User: The target is an ACT domain-containing protein from Persicobacter.

Target sequence: MEKQFWITLFTDEGDNTLKSITDTFLSQEINIQQMSAKESLIPSLMQYDILVNLNPSAIKALQKGLSKLNTVHKALSYEPKEKSSSNTREKIKVALKAVVRKKQMIPMLSAS

Starting binder: QGERRRVIFVFDFRGITTPEEAPRYEANYYERVAPHISRRARRLVLRVFRAAFRQLERRLRRA

Backbone model:
Amino acid sequence: MEKQFWITLFTDEGDNTLKSITDTFLSQEINIQQMSAKESLIPSLMQYDILVNLNPSAIKALQKGLSKLNTVHKALSYEPKEKSSSNTREKIKVALKAVVRKKQMIPMLSAS
Amino acid sequence: QGERRRVIFVFDFRGITTPEEAPRYEANYYERVAPHISRRARRLVLRVFRAAFRQLERRLRRA
């Protein structure tokens, strides 16, 4: 029995990122019901929010596969009732902070 | 202070209930979304849109 899930991705900018995301969903024949892309508060970091309909047993595998894409820094999944909850907002803020910290470390190491 | 600064695009495919609606939904995409994204992004999004219609068509034929 399929259910709706939200997936939030923090990614690099660019059409190559969009291509990687859509190829993943289409190759698995996953039905995307809604998709948005917006700038995050952090420069050069995009936020995608994607509503999918799939079997609950498949959501964690999908989330893990998306997180392995080179341009995807973090993937989160949650149910629609959780989207506007304070717990979900906190998870998103923590994930964003972790991505920012990782990007700051990588440029600093390269400059040395 | 937590507001997002810029939304690049939003799609909602949930309104499609019959395959005959495909031309109307494709026209709405060209009016609402396509002016705000690159040509390459337009093509990628159309692939997603067409896949959603195929999946709907398969479900309707099995019913």

Model: All structures and binding effects here are computed, not measured.

User: After Ala52 to Ile, how does the binder compare with the starting design?

Model: It is predicted to bind better, and becomes the parent. Ala52, in the binder's second helix, has no steady target contact, whereas Ile reaches the target's Leu26. The larger hydrophobic side chain probably fills a gap.

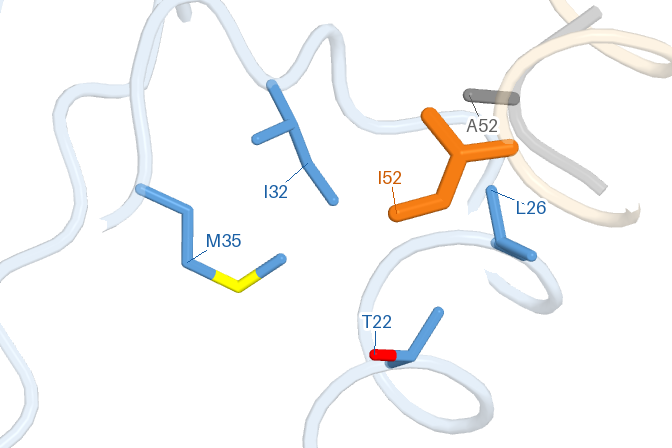
Ala52 to Ile near target Leu26, Ile32 and Met35, with the old side chain gray, the new orange and target residues blue. Throughout, dashed lines are the polar contacts of just the one model drawn; the text goes by what most predictions agree on, which may be fewer bonds.

User: Do Val7 to His and Asp12 to Lys damage binding?

Model: They do; predicted binding suffers badly. Loop residue Val7 only grazes target Ala37 and Lys38, and strand residue Asp12 grazes target Gln33 and Gln34. The candidate has no reliable pose, leaving the cause unclear.

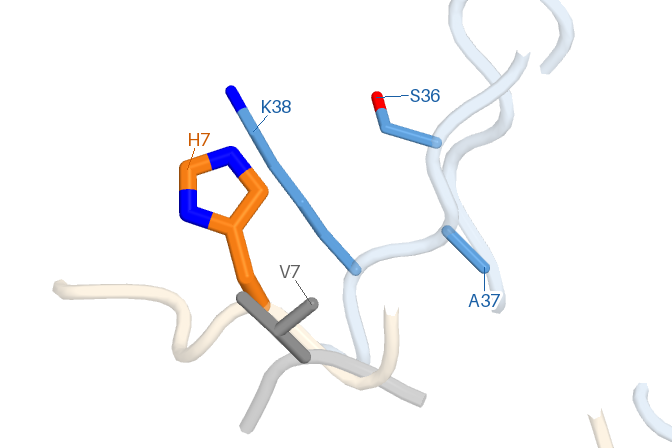
Val7 to His near target Ser36, Ala37 and Lys38.

User: Tighter or looser after Gly2 to Asn and Ile52 to Glu?

Model: Much looser in the prediction, with no dependable pose. Gly2 has no steady contact to lose, so the likelier cause is a charge replacing Ile52 against the target's hydrophobic Leu26.

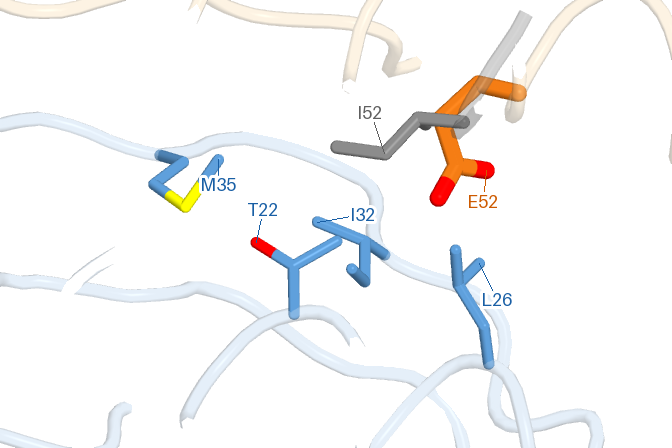
Ile52 to Glu near target Leu26, Ile32 and Met35.

User: What do Phe9 to Trp and Leu44 to Glu do?

Model: They greatly strengthen predicted binding, making this the parent. Trp9, in the binder's strand, keeps Phe's contacts with target Leu18, Met35, Ser36 and Ala37, perhaps covering them more fully. Helix position 44 trades packing on target Asp15 for a hydrogen bond to the target's Asn16 backbone. Either substitution could be responsible.

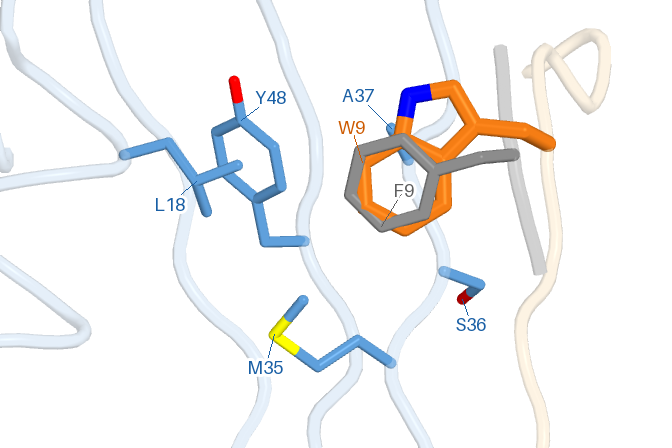
Phe9 to Trp near target Leu18, Met35 and Ala37.

User: How does a candidate with Arg4 to Thr and Trp9 to Asn compare?

Model: It is expected to bind far worse, and has no reliable pose. Loop residue Arg4 bonds to target Leu41 through its backbone, which Thr could also do, so I suspect the loss of Trp9's broad hydrophobic ring.

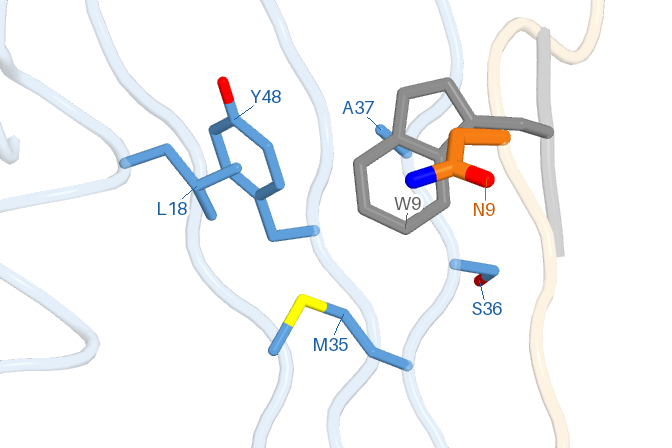
Trp9 to Asn near target Leu18, Met35 and Ala37.

User: Do Val7 to Ala and Val45 to Thr harm binding?

Model: They don't; predicted binding improves, and this becomes the parent. Position 7 eases away from target Lys38, and helix position 45 from target Leu18. These lighter contacts don't explain the gain.

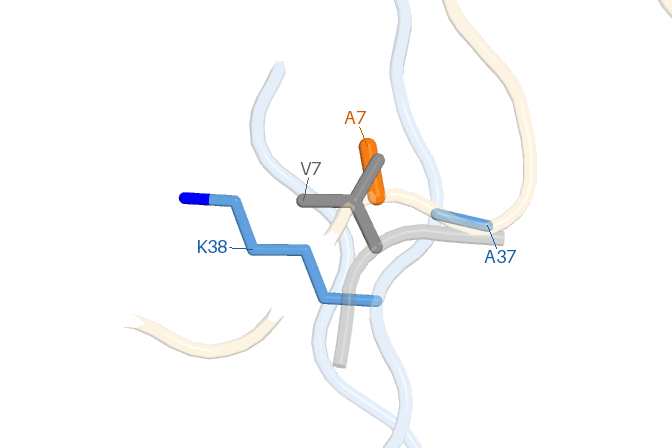
Val7 to Ala near target Ala37 and Lys38.

User: Is binding tighter or looser with Ala41 to Arg and Gln55 to Arg?

Model: Looser, as modelled. Helix position 41, previously without steady contact, gains salt bridges to target Glu13 and Asp15. However, position 55 loses its hydrogen bond to the target's Leu26 backbone, and binder Arg59 loses its bond to the target's Glu29 backbone. These losses may outweigh the exposed charge pairs.

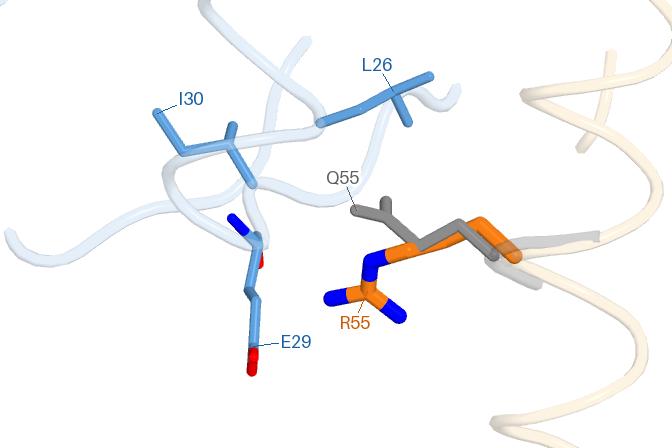
Gln55 to Arg near target Leu26, Glu29 and Ile30.

User: What is the effect of Ala51 to Leu with Gln55 to Arg?

Model: They sharply weaken predicted binding. Helix position 51 still only brushes target Leu26. Arg55 keeps the backbone bond this time and reaches target Glu29, but binder Arg59 again loses its bond there, suggesting that Arg55 displaces it.

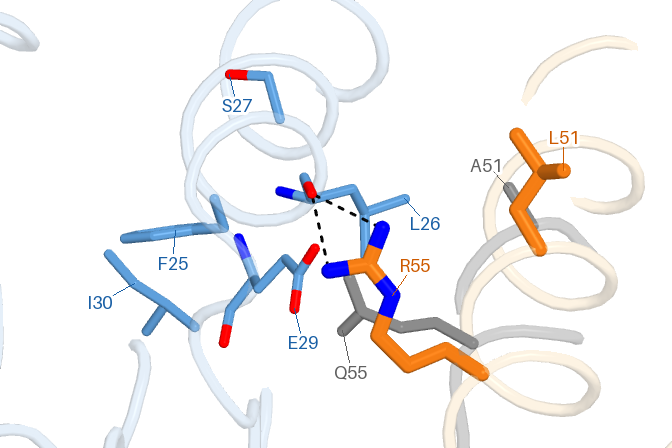
Gln55 to Arg and Ala51 to Leu near target Phe25, Leu26 and Glu29.

User: How do Arg6 to Gly and Ile52 to Trp fare against the parent?

Model: Far worse in the prediction, with no trustworthy pose. In this parent, Ile52 nestles against target Leu26, Ile32 and Met35, where Trp may be too bulky. Arg6 merely skims target Lys38, though Gly could loosen its loop.

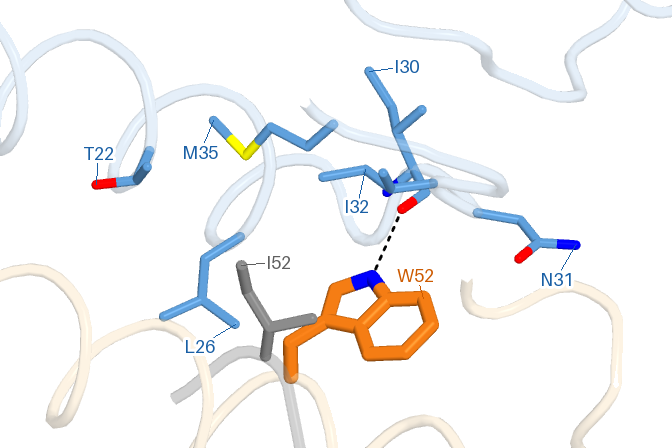
Ile52 to Trp near target Leu26, Ile32 and Met35.

User: Does Phe11 to Ile damage binding?

Model: It does; computed binding suffers greatly. This strand position keeps its backbone hydrogen bond to target Met35, but binder Phe49 loses contact with that methionine. The Phe11 ring may hold neighbouring side chains in place.

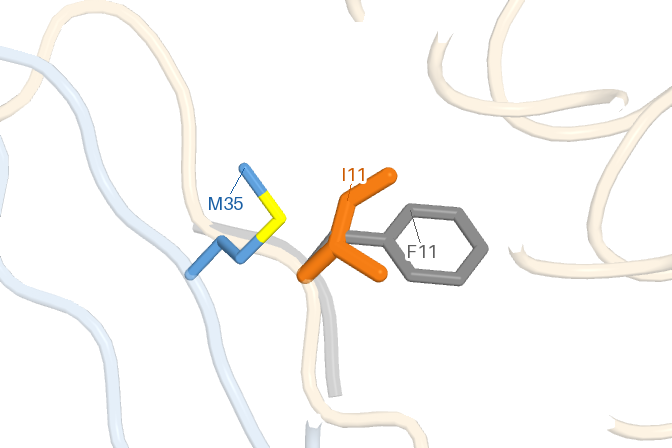
Phe11 to Ile near target Met35.

User: Tighter or looser following Ile8 to Leu and Ala51 to Leu?

Model: Predicted to be much looser. Strand residue Ile8 lies against target Ala37, Lys38, Glu39 and Met46; Leu keeps the Ala37 backbone bond but packs only against Glu39. Leu51 reaches target Thr22 and Leu26, yet binder Phe13 and Phe49 leave target Met35, suggesting a shifted fit.

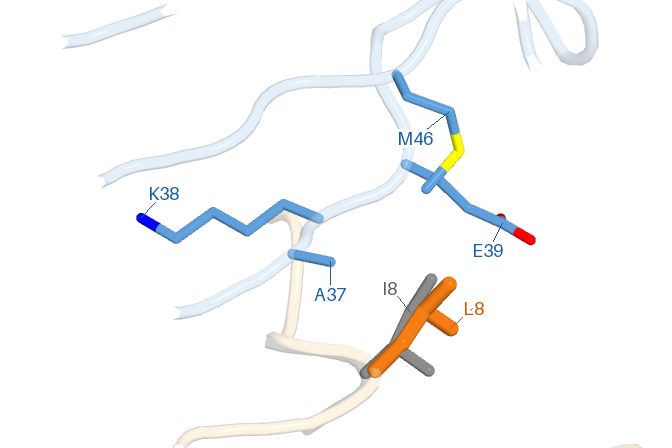
Ile8 to Leu near target Ala37, Lys38, Glu39 and Met46.

User: What happens with Val10 to Gly and Ala51 to Leu?

Model: Predicted binding weakens greatly. Gly gives up Val10's packing against target Gln34 and Ser36, and generally favors strands less. Leu51 again reaches target Thr22 and Leu26, while binder Ile52 loses target Leu26 and Met35, possibly because the helix is pushed aside.

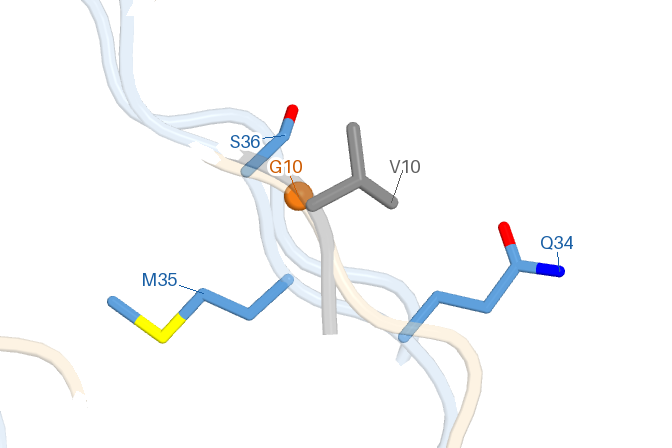
Val10 to Gly near target Gln34, Met35 and Ser36.

User: How does Arg5 to Glu compare with the parent?

Model: It is expected to bind worse. Loop residue Arg5 hydrogen-bonds to the target's Gln47 and Glu39 backbone and rests against its Ser40. Glu makes no steady contact, plausibly because it is shorter and cannot donate those bonds.

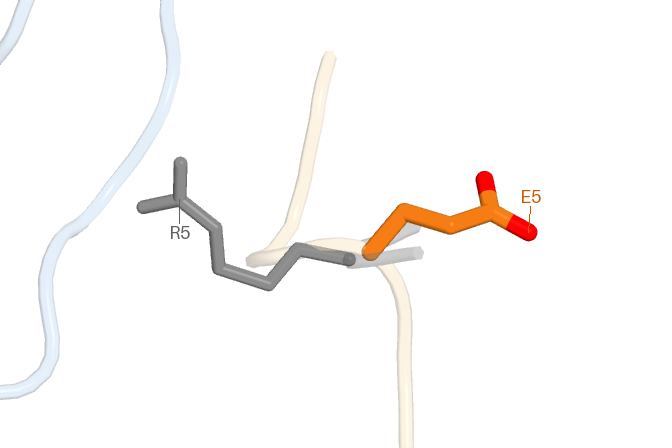
Arg5 to Glu, with no target residue close enough to be drawn.

User: Is Phe49 to Tyr harmful to binding?

Model: Yes, predicted binding suffers badly. Helix residue Phe49 touches target Met35, whereas Tyr has no steady contact, and binder Phe13 also loses target Ile32 and Met35. The added hydroxyl probably fits poorly in this hydrophobic cluster.

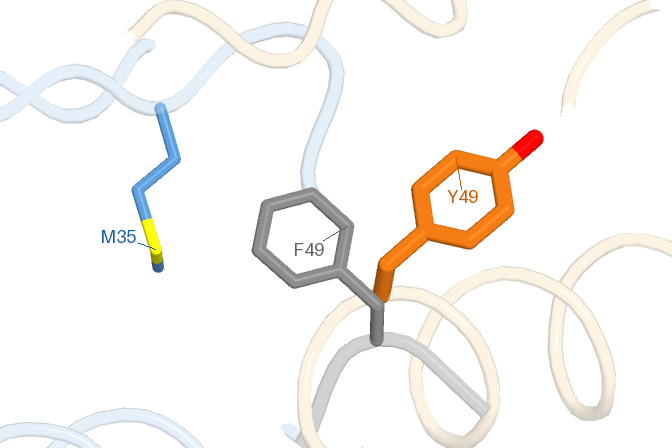
Phe49 to Tyr near target Met35.

User: Does Phe11 to Trp make binding tighter or looser?

Model: Much looser, as computed. The backbone bond to target Met35 survives, but binder Phe49 and Ile52 both lose that residue. Since Ile also fares poorly, position 11 seems to need Phe's particular shape.

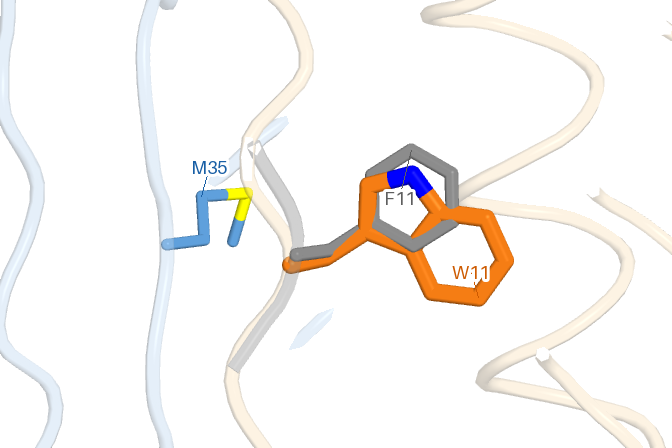
Phe11 to Trp near target Met35.

User: What does Phe13 to Met do?

Model: It greatly weakens predicted binding. Phe13, in the loop after the strand, covers target Ile32, Gln33 and Met35. Met retains only the backbone bond to Gln33, so a flexible chain seems a poor replacement for the flat ring.

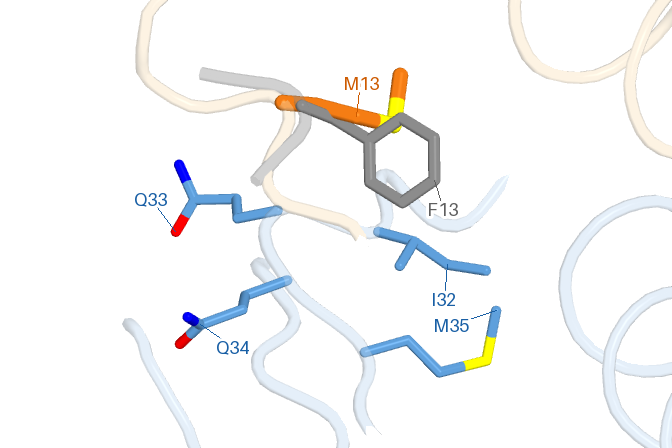
Phe13 to Met near target Ile32, Gln33 and Met35.

User: With Arg5 to His and Phe49 to Tyr, how does the binder compare?

Model: It is predicted to bind far worse. His5 loses Arg's hydrogen bonds to target Glu39 and Gln47, and Tyr49 again misses target Met35. Tyr49 alone causes a large drop, so the share due to His5 is uncertain.

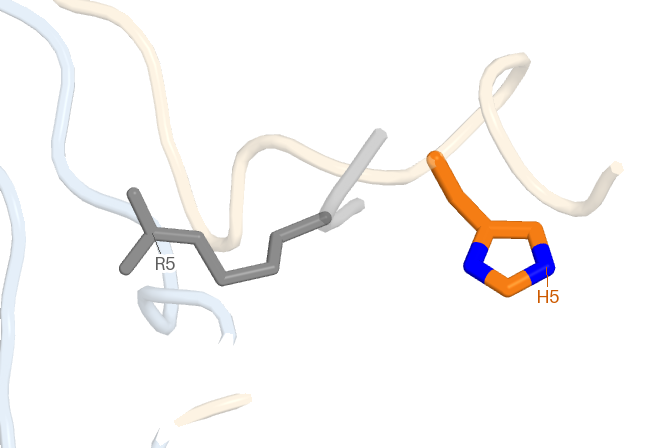
Arg5 to His, with no target residue near enough to be drawn.

User: Do Val10 to Ile and Arg14 to Leu hurt binding?

Model: They do, severely, in a prediction that yields no reliable pose. Val10 sits against target Gln34 and Ser36, and loop residue Arg14 against target Gln33. More hydrophobic side chains may suit this polar surface poorly, but the two effects can't be separated.

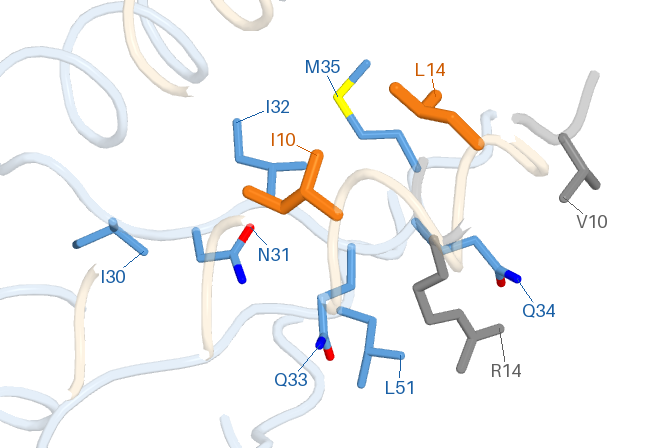
Arg14 to Leu and Val10 to Ile near target Gln33, Gln34 and Met35.

User: Tighter or looser with Ile8 to Leu and Val10 to Gly?

Model: Looser, by prediction. Leu8 loses the backbone bond to target Ala37 and packs only against target Lys38, while Gly10 barely meets the target's strand. Each substitution fares worse when paired with Leu51 instead, hinting that Leu51 carries its own cost.

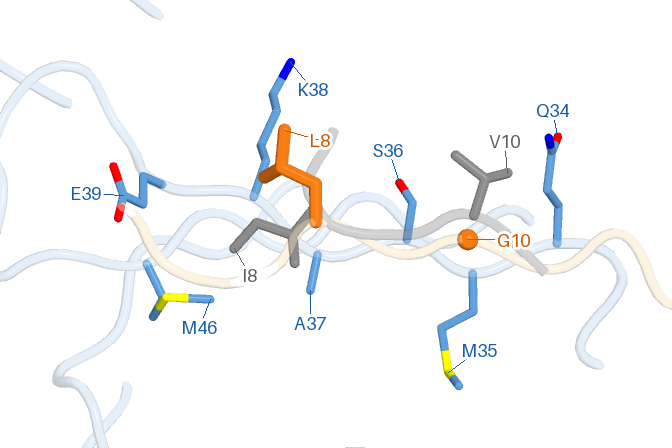
Ile8 to Leu and Val10 to Gly along target Gln34 to Glu39 and near Met46.

User: Which design is best overall, and what does this target want?

Model: The best carries Val7 to Ala, Phe9 to Trp, Leu44 to Glu, Val45 to Thr and Ala52 to Ile. It has a confident modelled interface and is predicted to bind far better than the starting design.

Final binder: QGERRRAIWVFDFRGITTPEEAPRYEANYYERVAPHISRRARRETLRVFRAIFRQLERRLRRA

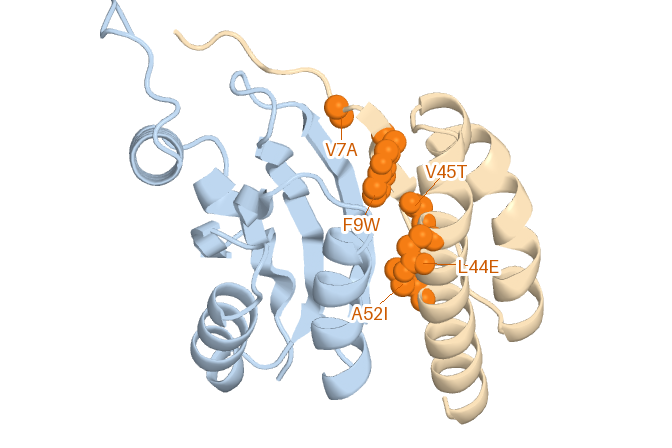
The final complex, with the target pale blue, the binder pale orange and the substituted side chains as orange spheres.

The predictions favor a binder strand that pairs with the backbone of target Gln33, Met35 and Ala37, with β-branched Ile8 and Val10 and a large aromatic at position 9. Around target Leu26, Ile32 and Met35, they favor a closely fitted hydrophobic cluster of binder Phe13, Phe49 and Ile52, apparently supported by Phe11. At the edges, binder Arg5, Gln55 and Arg59 supply hydrogen bonds.

They disfavor reshaping those three phenylalanines or replacing Arg5. Less certainly, because the substitutions come in pairs, they argue against charge or great bulk at binder position 52, a small polar residue at 9, Gly at 10, Leu at 8 or 51, and Arg at 55.